Designing an antibody Fv against a Bacteroidota HIT family protein

The target is a HIT family protein from Bacteroidota, or possibly one domain of it: MASIFTKIINGEIPSYKIAENDQYIAILDAFPLVEGHVLVIPKQEVDKIFDLDKETYSGLMDFAYDIAKAIEKAIPCLRVGVAVVGLEVPHVHVHLVPLNSMDDINFKNPKLQLDSTQMYVIAEKIKSSL

The starting Fv, numbered sequentially along each chain, is: VH: EVQLVESGGGLVKPGGSLRLSCAASGYDFGFFPIHWVRQAPGKGLEWIGYIDIEYDAAHYNEKFKTRFTISVDKAKNSAYLQMNSLRAEDTAVYYCTRQEYVIPGLAYWGQGTLVTVSS VL: DIQMTQSPSSLSASVGDRVTITCRASEDISNNLAWYQQKPGKVPKLLIYDASKLQTGVPSRFSGTGSGTDYTLTISSLQPEDVATYFCQQNRYYPTTFGQGTKLEIK

A model of the two together, with the target as the first chain:
């Protein structure tokens, strides 16, 4: 069965897209910790980030770098935190989380409640800073 | 294709305990939070809480936090609602629910399981 | 906690009537408002999310409007199958809360 991220990449499930190329996609997290929480995802469906070949891994992190710089410009924050966890969805995804305190990257926190207009606006802010 | 199936309801005396189960299928179980909602007979809906399955983090309506516990067994694709110190006012149909990916609101509902608390 | 007050608590209308149901939040919920339909003996069904957006498979005679604290569900031309109890839900703040429901009957 294709992962949820593969379904998003294929257009089967809608998302708030930030950027995309032939190999990678960046989308807003649908269950964000904070405003501007982004997932950067390789189109290749691989479970563990360190099982990616080095070329794909390096390109993923280069793509994430560009997205993180856009987030810093668009979203008030002290810095962008980076995390890879991925125990539940067997498809690599890199979390980019705008931080204003250490607790902002606490994955046990309740998720931020945003409507579709707020999500659209956030996505457009980040896009225009690319 | 998304299915949620509650079980474990029944008759229990005041002060008793009961564990409800929610079996999930047809989707990536760990990716979507599971909510518990109840409905007393002929009454409205009341949110109990949700569990973020990926990070095993439950969040509660304060009304229930001391008596009810939400948990998961990822290997069984199941969520649980442990209810303790039950009272007559806990008599309700209990639902597990979840949302679509980017569409807020509870789009998927199980059929519910009835809990009756009566002496 | 955000109180959600629905009105009316019940109503009867004829097939073809325009029906409106209101929902008031005790504070601004920024359009984080859903509407549910629960037919007799059935589970709740999501109709409207984000105050005005129609869930897939929901007939176009249903619509939602409102902002801030005041929201309205409209059925433009009531059908016999619309007999149900309707609930609003705010999902801006925890705990997410529901209105007490509006029971809709056909005359």
């Amino acid at each position: 069965m294709a992962s949820i991220f593969t379904k998003i990449i294929n257009g089967e499930i809608p998302s708030y897209k930030i950027a995309e190329n032939d190999q990678y996609i960046a989308i807003l997290d649908a269950f964000p910790l904070v405003e501007g929480h982004v997932l950067v995802i390789p189109k290749q469906e691989v479970d563990k980030i360190f099982d990616l070949d080095k070329e794909t891994y390096s390109g993923l992190m280069d793509f994430a770098y560009d997205i993180a710089k856009a987030i810093e410009k668009a979203i008030p924050c002290l810095r962008v935190g980076v995390a890879v966890v991925g125990l539940e969805v067997p498809h690599v995804h890199v979390h980019l989380v705008p931080l204003n305190s250490m607790d902002d990257i606490n994955f046990k926190n309740p998720k931020l409640q945003l409507d579709s207009t707020q999500m659209y606006v956030i996505a457009e802010k980040i896009k225009s800073s690319l | 294709e998304v299915q949620l199936v509650e079980s474990g309801g029944g008759l229990v005396k005041p002060g008793g305990s009961l564990r409800l189960s929610c079996a999930a299928s047809g989707y990536d179980f760990g990716f979507f939070p599971i909510h518990w909602v109840r409905q007393a007979p002929g009454k409205g809906l009341e949110w109990i809480g949700y569990i973020d399955i990926e990070y095993d983090a439950a969040h509660y309506n304060e009304k229930f936090k001391t008596r009810f516990t939400i948990s998961v067994d990822k290997a069984k694709n199941s969520a649980y609602l442990q209810m303790n110190s039950l009272r007559a006012e806990d008599t309700a149909v209990y639902y597990c629910t979840r949302q679509e990916y980017v569409i807020p609101g509870l789009a998927y509902w199980g059929q519910g399981t009835l809990v009756t608390v009566s002496s | 906690d955000i109180q959600m007050t629905q009105s009316p608590s019940s109503l009867s209308a004829s097939v073809g009537d325009r029906v409106t149901i209101t929902c008031r939040a005790s504070e601004d919920i920024s359009n984080n408002l859903a509407w549910y339909q629960q037919k007799p003996g059935k589970v709740p069904k999501l109709l409207i999310y984000d105050a005005s957006k129609l869930q897939t498979g929901v007939p176009s005679r249903f619509s939602g409007t409102g902002s801030g604290t005041d929201y309205t569900l409209t059925i433009s031309s009531l059908q016999p199958e619309d007999v149900a109890t309707y609930f609003c839900q705010q999902n801006r703040y925890y705990p997410t809360t529901f209105g007490q429901g509006t029971k809709l009957e056909i005359k």

All structures and changes in binding described here are computer predictions, not laboratory measurements.

Does heavy-chain P33L + Y101R with light-chain N91K + Y94L improve on the starting design, our first baseline? No, predicted binding is far worse. Heavy-chain Y101 lies against the target's I4, I8, I13, A30 and F31, a nonpolar patch suited to an aromatic ring. Arginine keeps only A30 and forms a salt bridge with target D29. The light-chain replacements lose hydrogen bonds to target Q113 and K111, while heavy-chain L33 meets target F31 as proline did. Any of the losses could contribute.

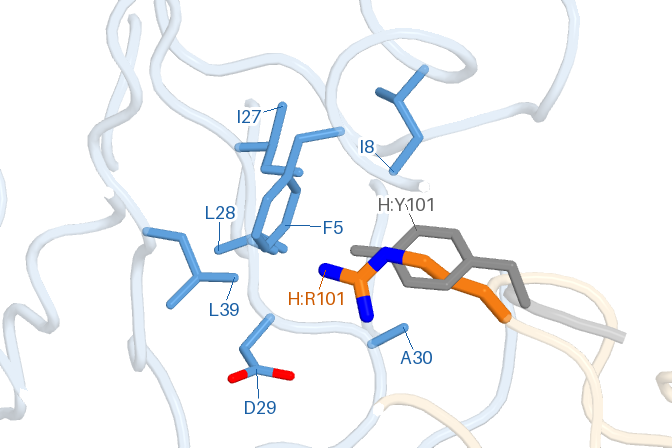
Heavy-chain Y101R near target I8, D29 and A30, with the old side chain gray, the new one orange and target residues blue. Only one of the repeated predictions is pictured each time, with dashes for its possible hydrogen bonds; only those that persist from model to model count as bonds in the text.

Would heavy-chain F32V + A57E with light-chain N91H + R92S be a stronger or a weaker candidate? Weaker, the prediction suggests. Heavy-chain F32 covers target I4 and F31, but the smaller valine only grazes F31. Both light-chain replacements give up hydrogen bonds to target Q113, and heavy-chain E57 rests on target K108 as alanine did. Reduced nonpolar contact and lost polar bonds are both plausible causes.

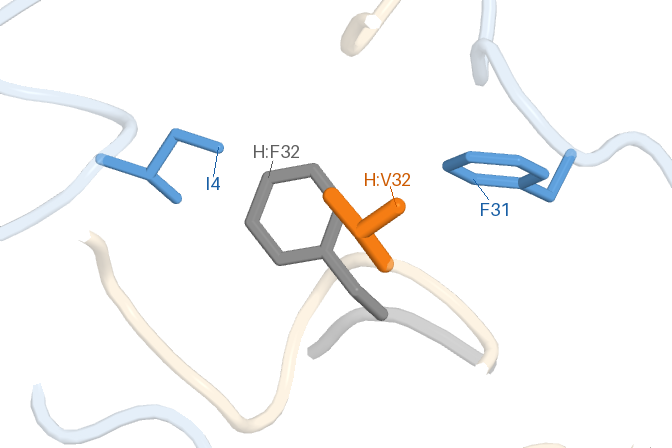
Heavy-chain F32V beside target I4 and F31.

Would heavy-chain Y101F + V102S be preferred over the baseline? No, the baseline is predicted to bind better. Phenylalanine lacks tyrosine's hydroxyl and holds most of the same patch, but misses target I4. Serine merely brushes target P14 and Y16, where valine sat snugly. Changed together, the two cannot be judged separately.

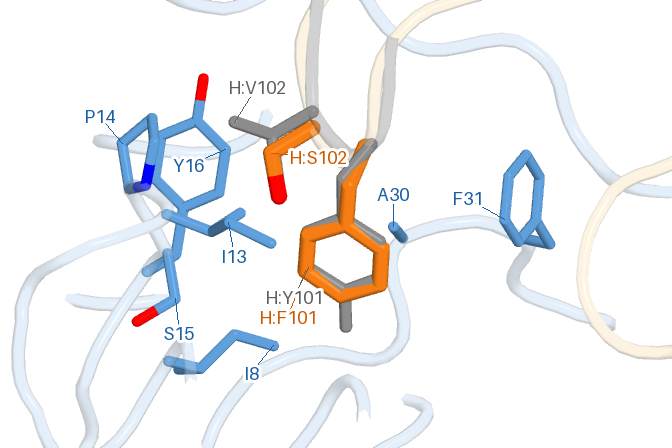
Heavy-chain Y101F + V102S among target I8, I13, P14, Y16, A30 and F31.

What's the verdict on light-chain S30P? Favourable: predicted binding improves, and this becomes the baseline. Serine and proline both make only glancing contact with target D115, but their neighbours change. Light-chain N31 now leans on D115, N32 gains a hydrogen bond to the target's Q113 backbone, and D50 no longer holds its negative charge close to D115. Proline restricts the backbone, so it may help by shaping CDR-L1.

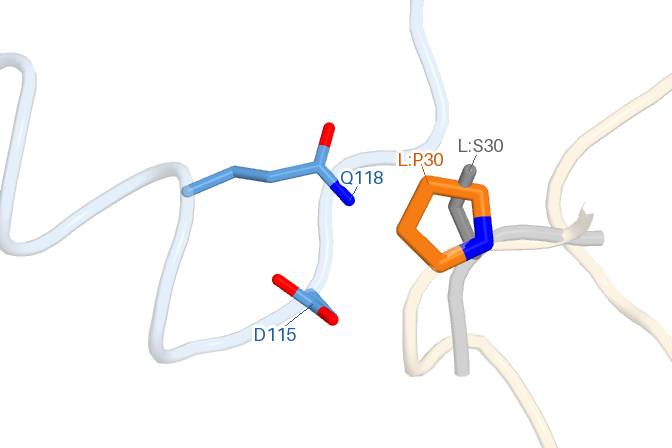
Light-chain S30P near target D115 and Q118.

Does heavy-chain E54H with light-chain N32Y make the Fv bind better? No, it is expected to bind far worse. Light-chain N32 hydrogen-bonds to the backbone of target Q113 and D115. The bulkier tyrosine trades those bonds for contact with L114 and a bond to Q118, and the like charges of light-chain D50 and target D115 draw close again. Heavy-chain H54 adds a backbone bond to target E88, but heavy-chain K74 loses its salt bridge there. The new bonds apparently fail to repay the old.

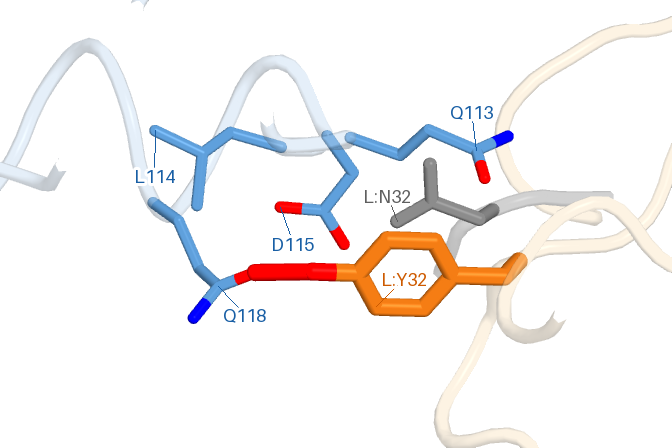
Light-chain N32Y beside target Q113, L114, D115 and Q118.

Would heavy-chain V102G with light-chain K53N be stronger or weaker? Stronger, by prediction, so both replacements join the baseline. Glycine gives up valine's contact with target P14 and Y16, and light-chain position 53 only skims target S116 before and after. Heavy-chain Q99 gains a hydrogen bond to target Q113, while Y101 slips off target F31. These contacts do not clearly explain the gain, though they show that valine's packing can be spared.

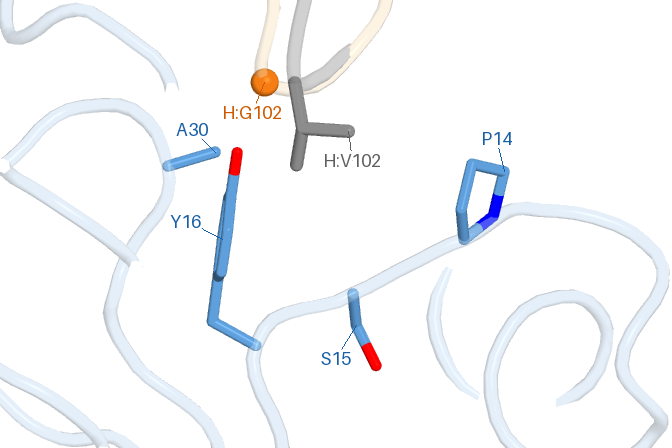
Heavy-chain V102G near target P14, Y16 and A30.

Would heavy-chain D28K + P104N with light-chain N31R + R92K be preferred over the baseline? Yes, it binds better in the model, and all four are carried forward. Heavy-chain D28 hardly reaches target S3 and I4, whereas lysine finds the acidic E88, making a salt bridge and a backbone hydrogen bond. Heavy-chain N104 offers an amide that proline lacks, lying against target Q113 and bonding to the L114 backbone. Light-chain K92 gains a bond to target Q118, and R31 stays on D115, though without asparagine's backbone bond. The added polar contacts probably help, but no single replacement can claim the credit.

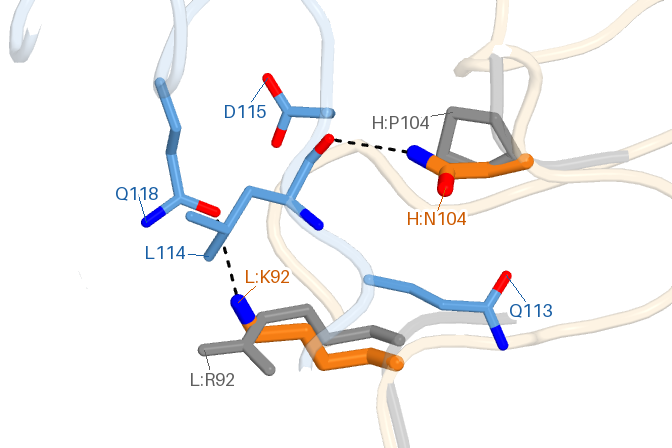
Heavy-chain P104N and light-chain R92K along target Q113, L114, D115 and Q118.

What's the verdict on heavy-chain N104D + G105V with light-chain K92Y + Y94R? Unfavourable, with much weaker predicted binding. Aspartate has no side-chain hydrogen to donate, which may be why heavy-chain D104 loses the bond to target L114. Light-chain Y92 loses the bond to target Q118. Light-chain R94 keeps tyrosine's bond to the target's K111 backbone and adds one to Q113, but leaves P110. Heavy-chain position 105 has no lasting target contact either way.

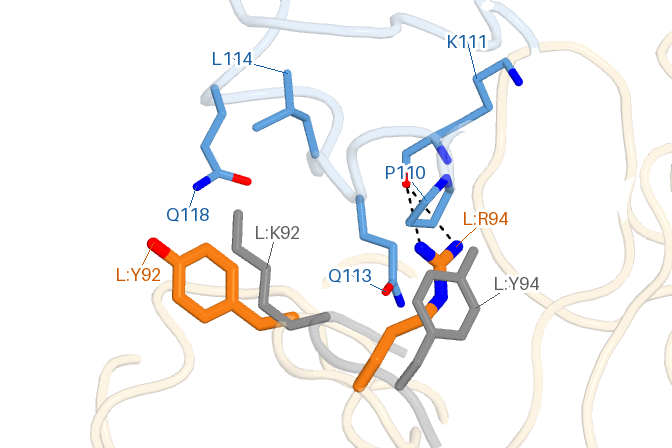
Light-chain K92Y + Y94R near target P110, K111, Q113 and Q118.

Does heavy-chain Y55F make the Fv bind better? No, predicted binding stays about the same, and the baseline keeps tyrosine. Both rings lie against target F107, though only tyrosine also touches K111. That extra contact and the hydroxyl therefore seem dispensable.

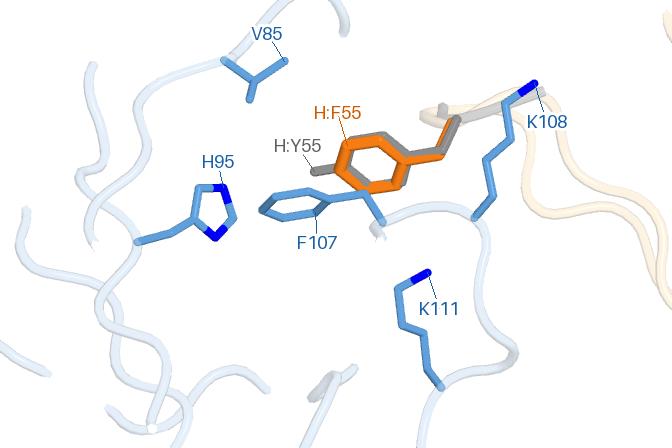
Heavy-chain Y55F beside target F107, K108 and K111.

Would heavy-chain N104D with light-chain Y94F be stronger or weaker? Weaker, according to the model. Heavy-chain D104 again lacks the bond to target L114. Light-chain F94 rests on target P110 and Q113, but without a hydroxyl it makes no bond to the K111 backbone. Each replacement removes a hydrogen-bond donor, a likely but unseparated pair of costs.

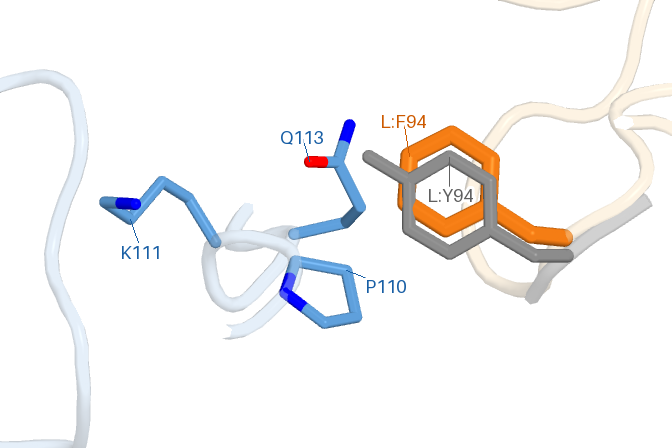
Light-chain Y94F beside target P110, K111 and Q113.

Would heavy-chain Y55V + Y101N be preferred over the baseline? No, the baseline is expected to bind far better. Valine still reaches target F107 and picks up K108, but the small, polar asparagine retains only I13 from the broad patch under Y101. Light-chain bonds to target K111 and Q118 also vanish. Uncovering the patch is the likelier cause, although both rings go at once.

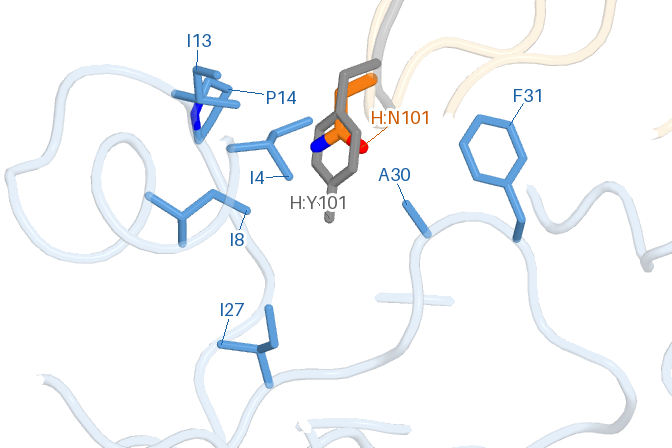
Heavy-chain Y101N among target I4, I8, I13, A30 and F31.

What's the verdict on heavy-chain K28D + N104P with light-chain P30S + R31N? Unfavourable: predicted binding falls sharply. All four restore starting residues. Heavy-chain D28 loses the pairing with target E88, P104 cannot keep the bond to L114, and light-chain S30 and N31 scarcely meet D115. Light-chain K92 remains but loses its bond to target Q118, suggesting that this bond depends on the surrounding loops.

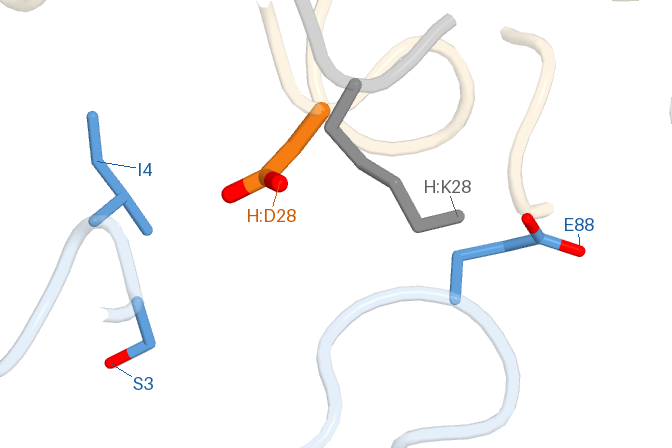
Heavy-chain K28D with target S3, I4 and E88.

Does heavy-chain F32Y + Y50F + Y55R with light-chain Y94D make the Fv bind better? No, the prediction is far worse, with no reliable bound arrangement from which to read new contacts. In the baseline, heavy-chain Y50 and light-chain Y94 both bond to the target's K111 backbone, heavy-chain F32 touches target F31, and Y55 touches F107 and K111. Removing both hydroxyls and putting arginine near target lysines could be disruptive, but that is conjecture.

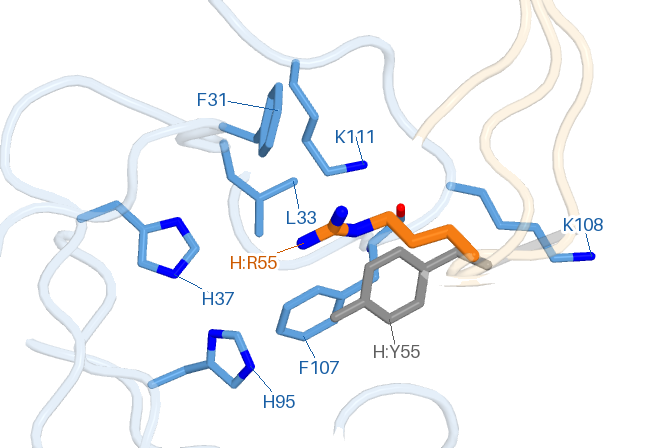
Heavy-chain Y55R, laid onto the earlier design's pose, near target F107, K108 and K111.

Would heavy-chain Y50W with light-chain D50F be stronger or weaker? Much weaker, the model suggests, and again it cannot place the Fv with confidence. The original residues bond to the target's backbone, heavy-chain Y50 at K111 and light-chain D50 at S116. Both replacements are larger and less polar, so crowding or lost bonds may be responsible.

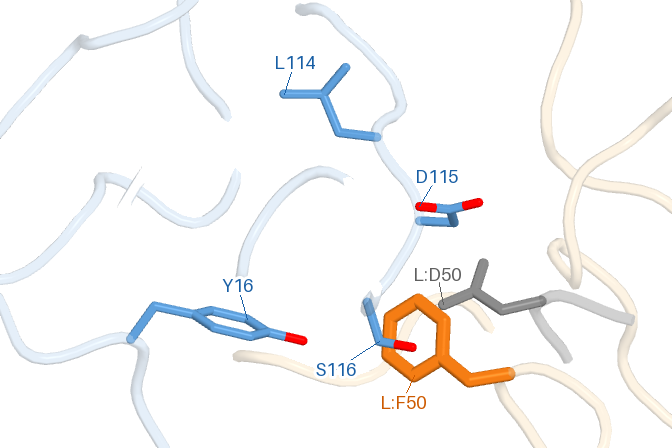
Light-chain D50F near target L114, D115 and S116.

Would light-chain D50P + Y94G be preferred over the baseline? No, the baseline has much better predicted binding. Proline stays against target D115 but loses the S116 bond, and glycine leaves target P110 and K111 without a steady partner at position 94. Light-chain N32 and N91 also lose their bonds to target Q113, so the damage appears to spread along this stretch.

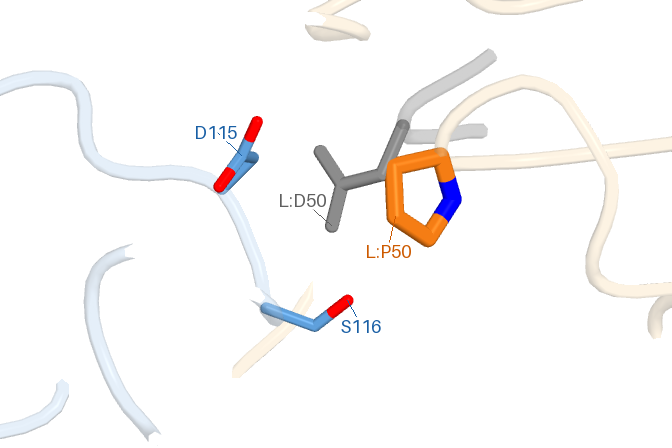
Light-chain D50P beside target D115 and S116.

What's the verdict on light-chain D50H? Unfavourable, with far weaker predicted binding. Locally it looks attractive: histidine keeps aspartate's contacts with target D115 and S116 and adds a further bond to S116, while light-chain R31 gains a salt bridge with D115. However, heavy-chain K28 loses its backbone bond to target E88, N104 its bond to L114, and Y101 its contact with F31. The larger ring may shift the whole Fv, a reminder to look beyond the replaced residue.

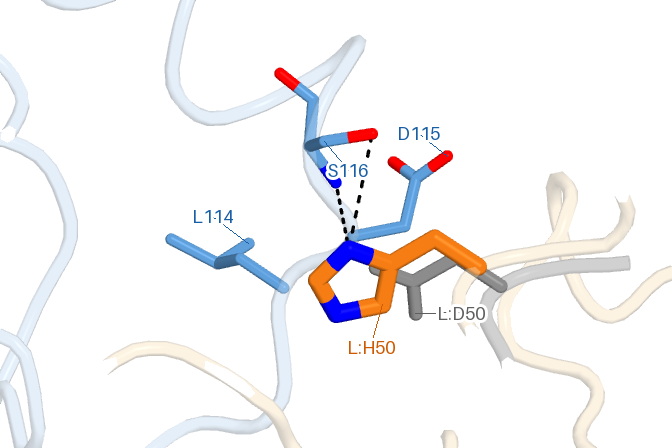
Light-chain D50H beside target L114, D115 and S116.

The best design carries heavy-chain D28K + V102G + P104N and light-chain S30P + N31R + K53N + R92K. Its modelled interface is confident, and it is predicted to bind far better than the start: VH: EVQLVESGGGLVKPGGSLRLSCAASGYKFGFFPIHWVRQAPGKGLEWIGYIDIEYDAAHYNEKFKTRFTISVDKAKNSAYLQMNSLRAEDTAVYYCTRQEYGINGLAYWGQGTLVTVSS VL: DIQMTQSPSSLSASVGDRVTITCRASEDIPRNLAWYQQKPGKVPKLLIYDASNLQTGVPSRFSGTGSGTDYTLTISSLQPEDVATYFCQQNKYYPTTFGQGTKLEIK

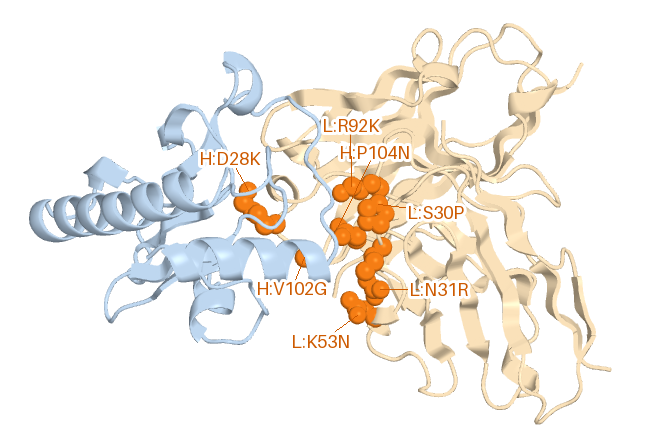
The whole final complex, with the target pale blue, the Fv pale orange and side chains that differ from the start as orange spheres.

For this target, the predictions favor aromatic cover over the nonpolar patch of I4, I8, I13, A30 and F31, supplied by heavy-chain Y101, F31 and F32. Target F107 accepts either tyrosine or phenylalanine at heavy-chain 55. Charged target residues meet opposite charges, with heavy-chain K28 and K74 at E88 and heavy-chain D52 at K111.

Along target K108 to Q118, the predictions favor well-placed hydrogen bonds, many to the backbone. Heavy-chain H59 serves K108, heavy-chain Y50 and light-chain Y94 serve K111, light-chain N32 and N91 serve Q113, heavy-chain N104 serves L114, light-chain D50 and N53 serve S116, and light-chain K92 serves Q118. Proline at light-chain 30 seems to support this arrangement, and heavy-chain 102 needs no side chain.

The predictions argue against small or charged residues at heavy-chain 101, aspartate or proline at heavy-chain 104, a bulky ring at light-chain 32, and replacing light-chain Y94 or D50. Of these warnings, only light-chain D50H rests on a replacement tried alone, so the others are patterns drawn from combined changes.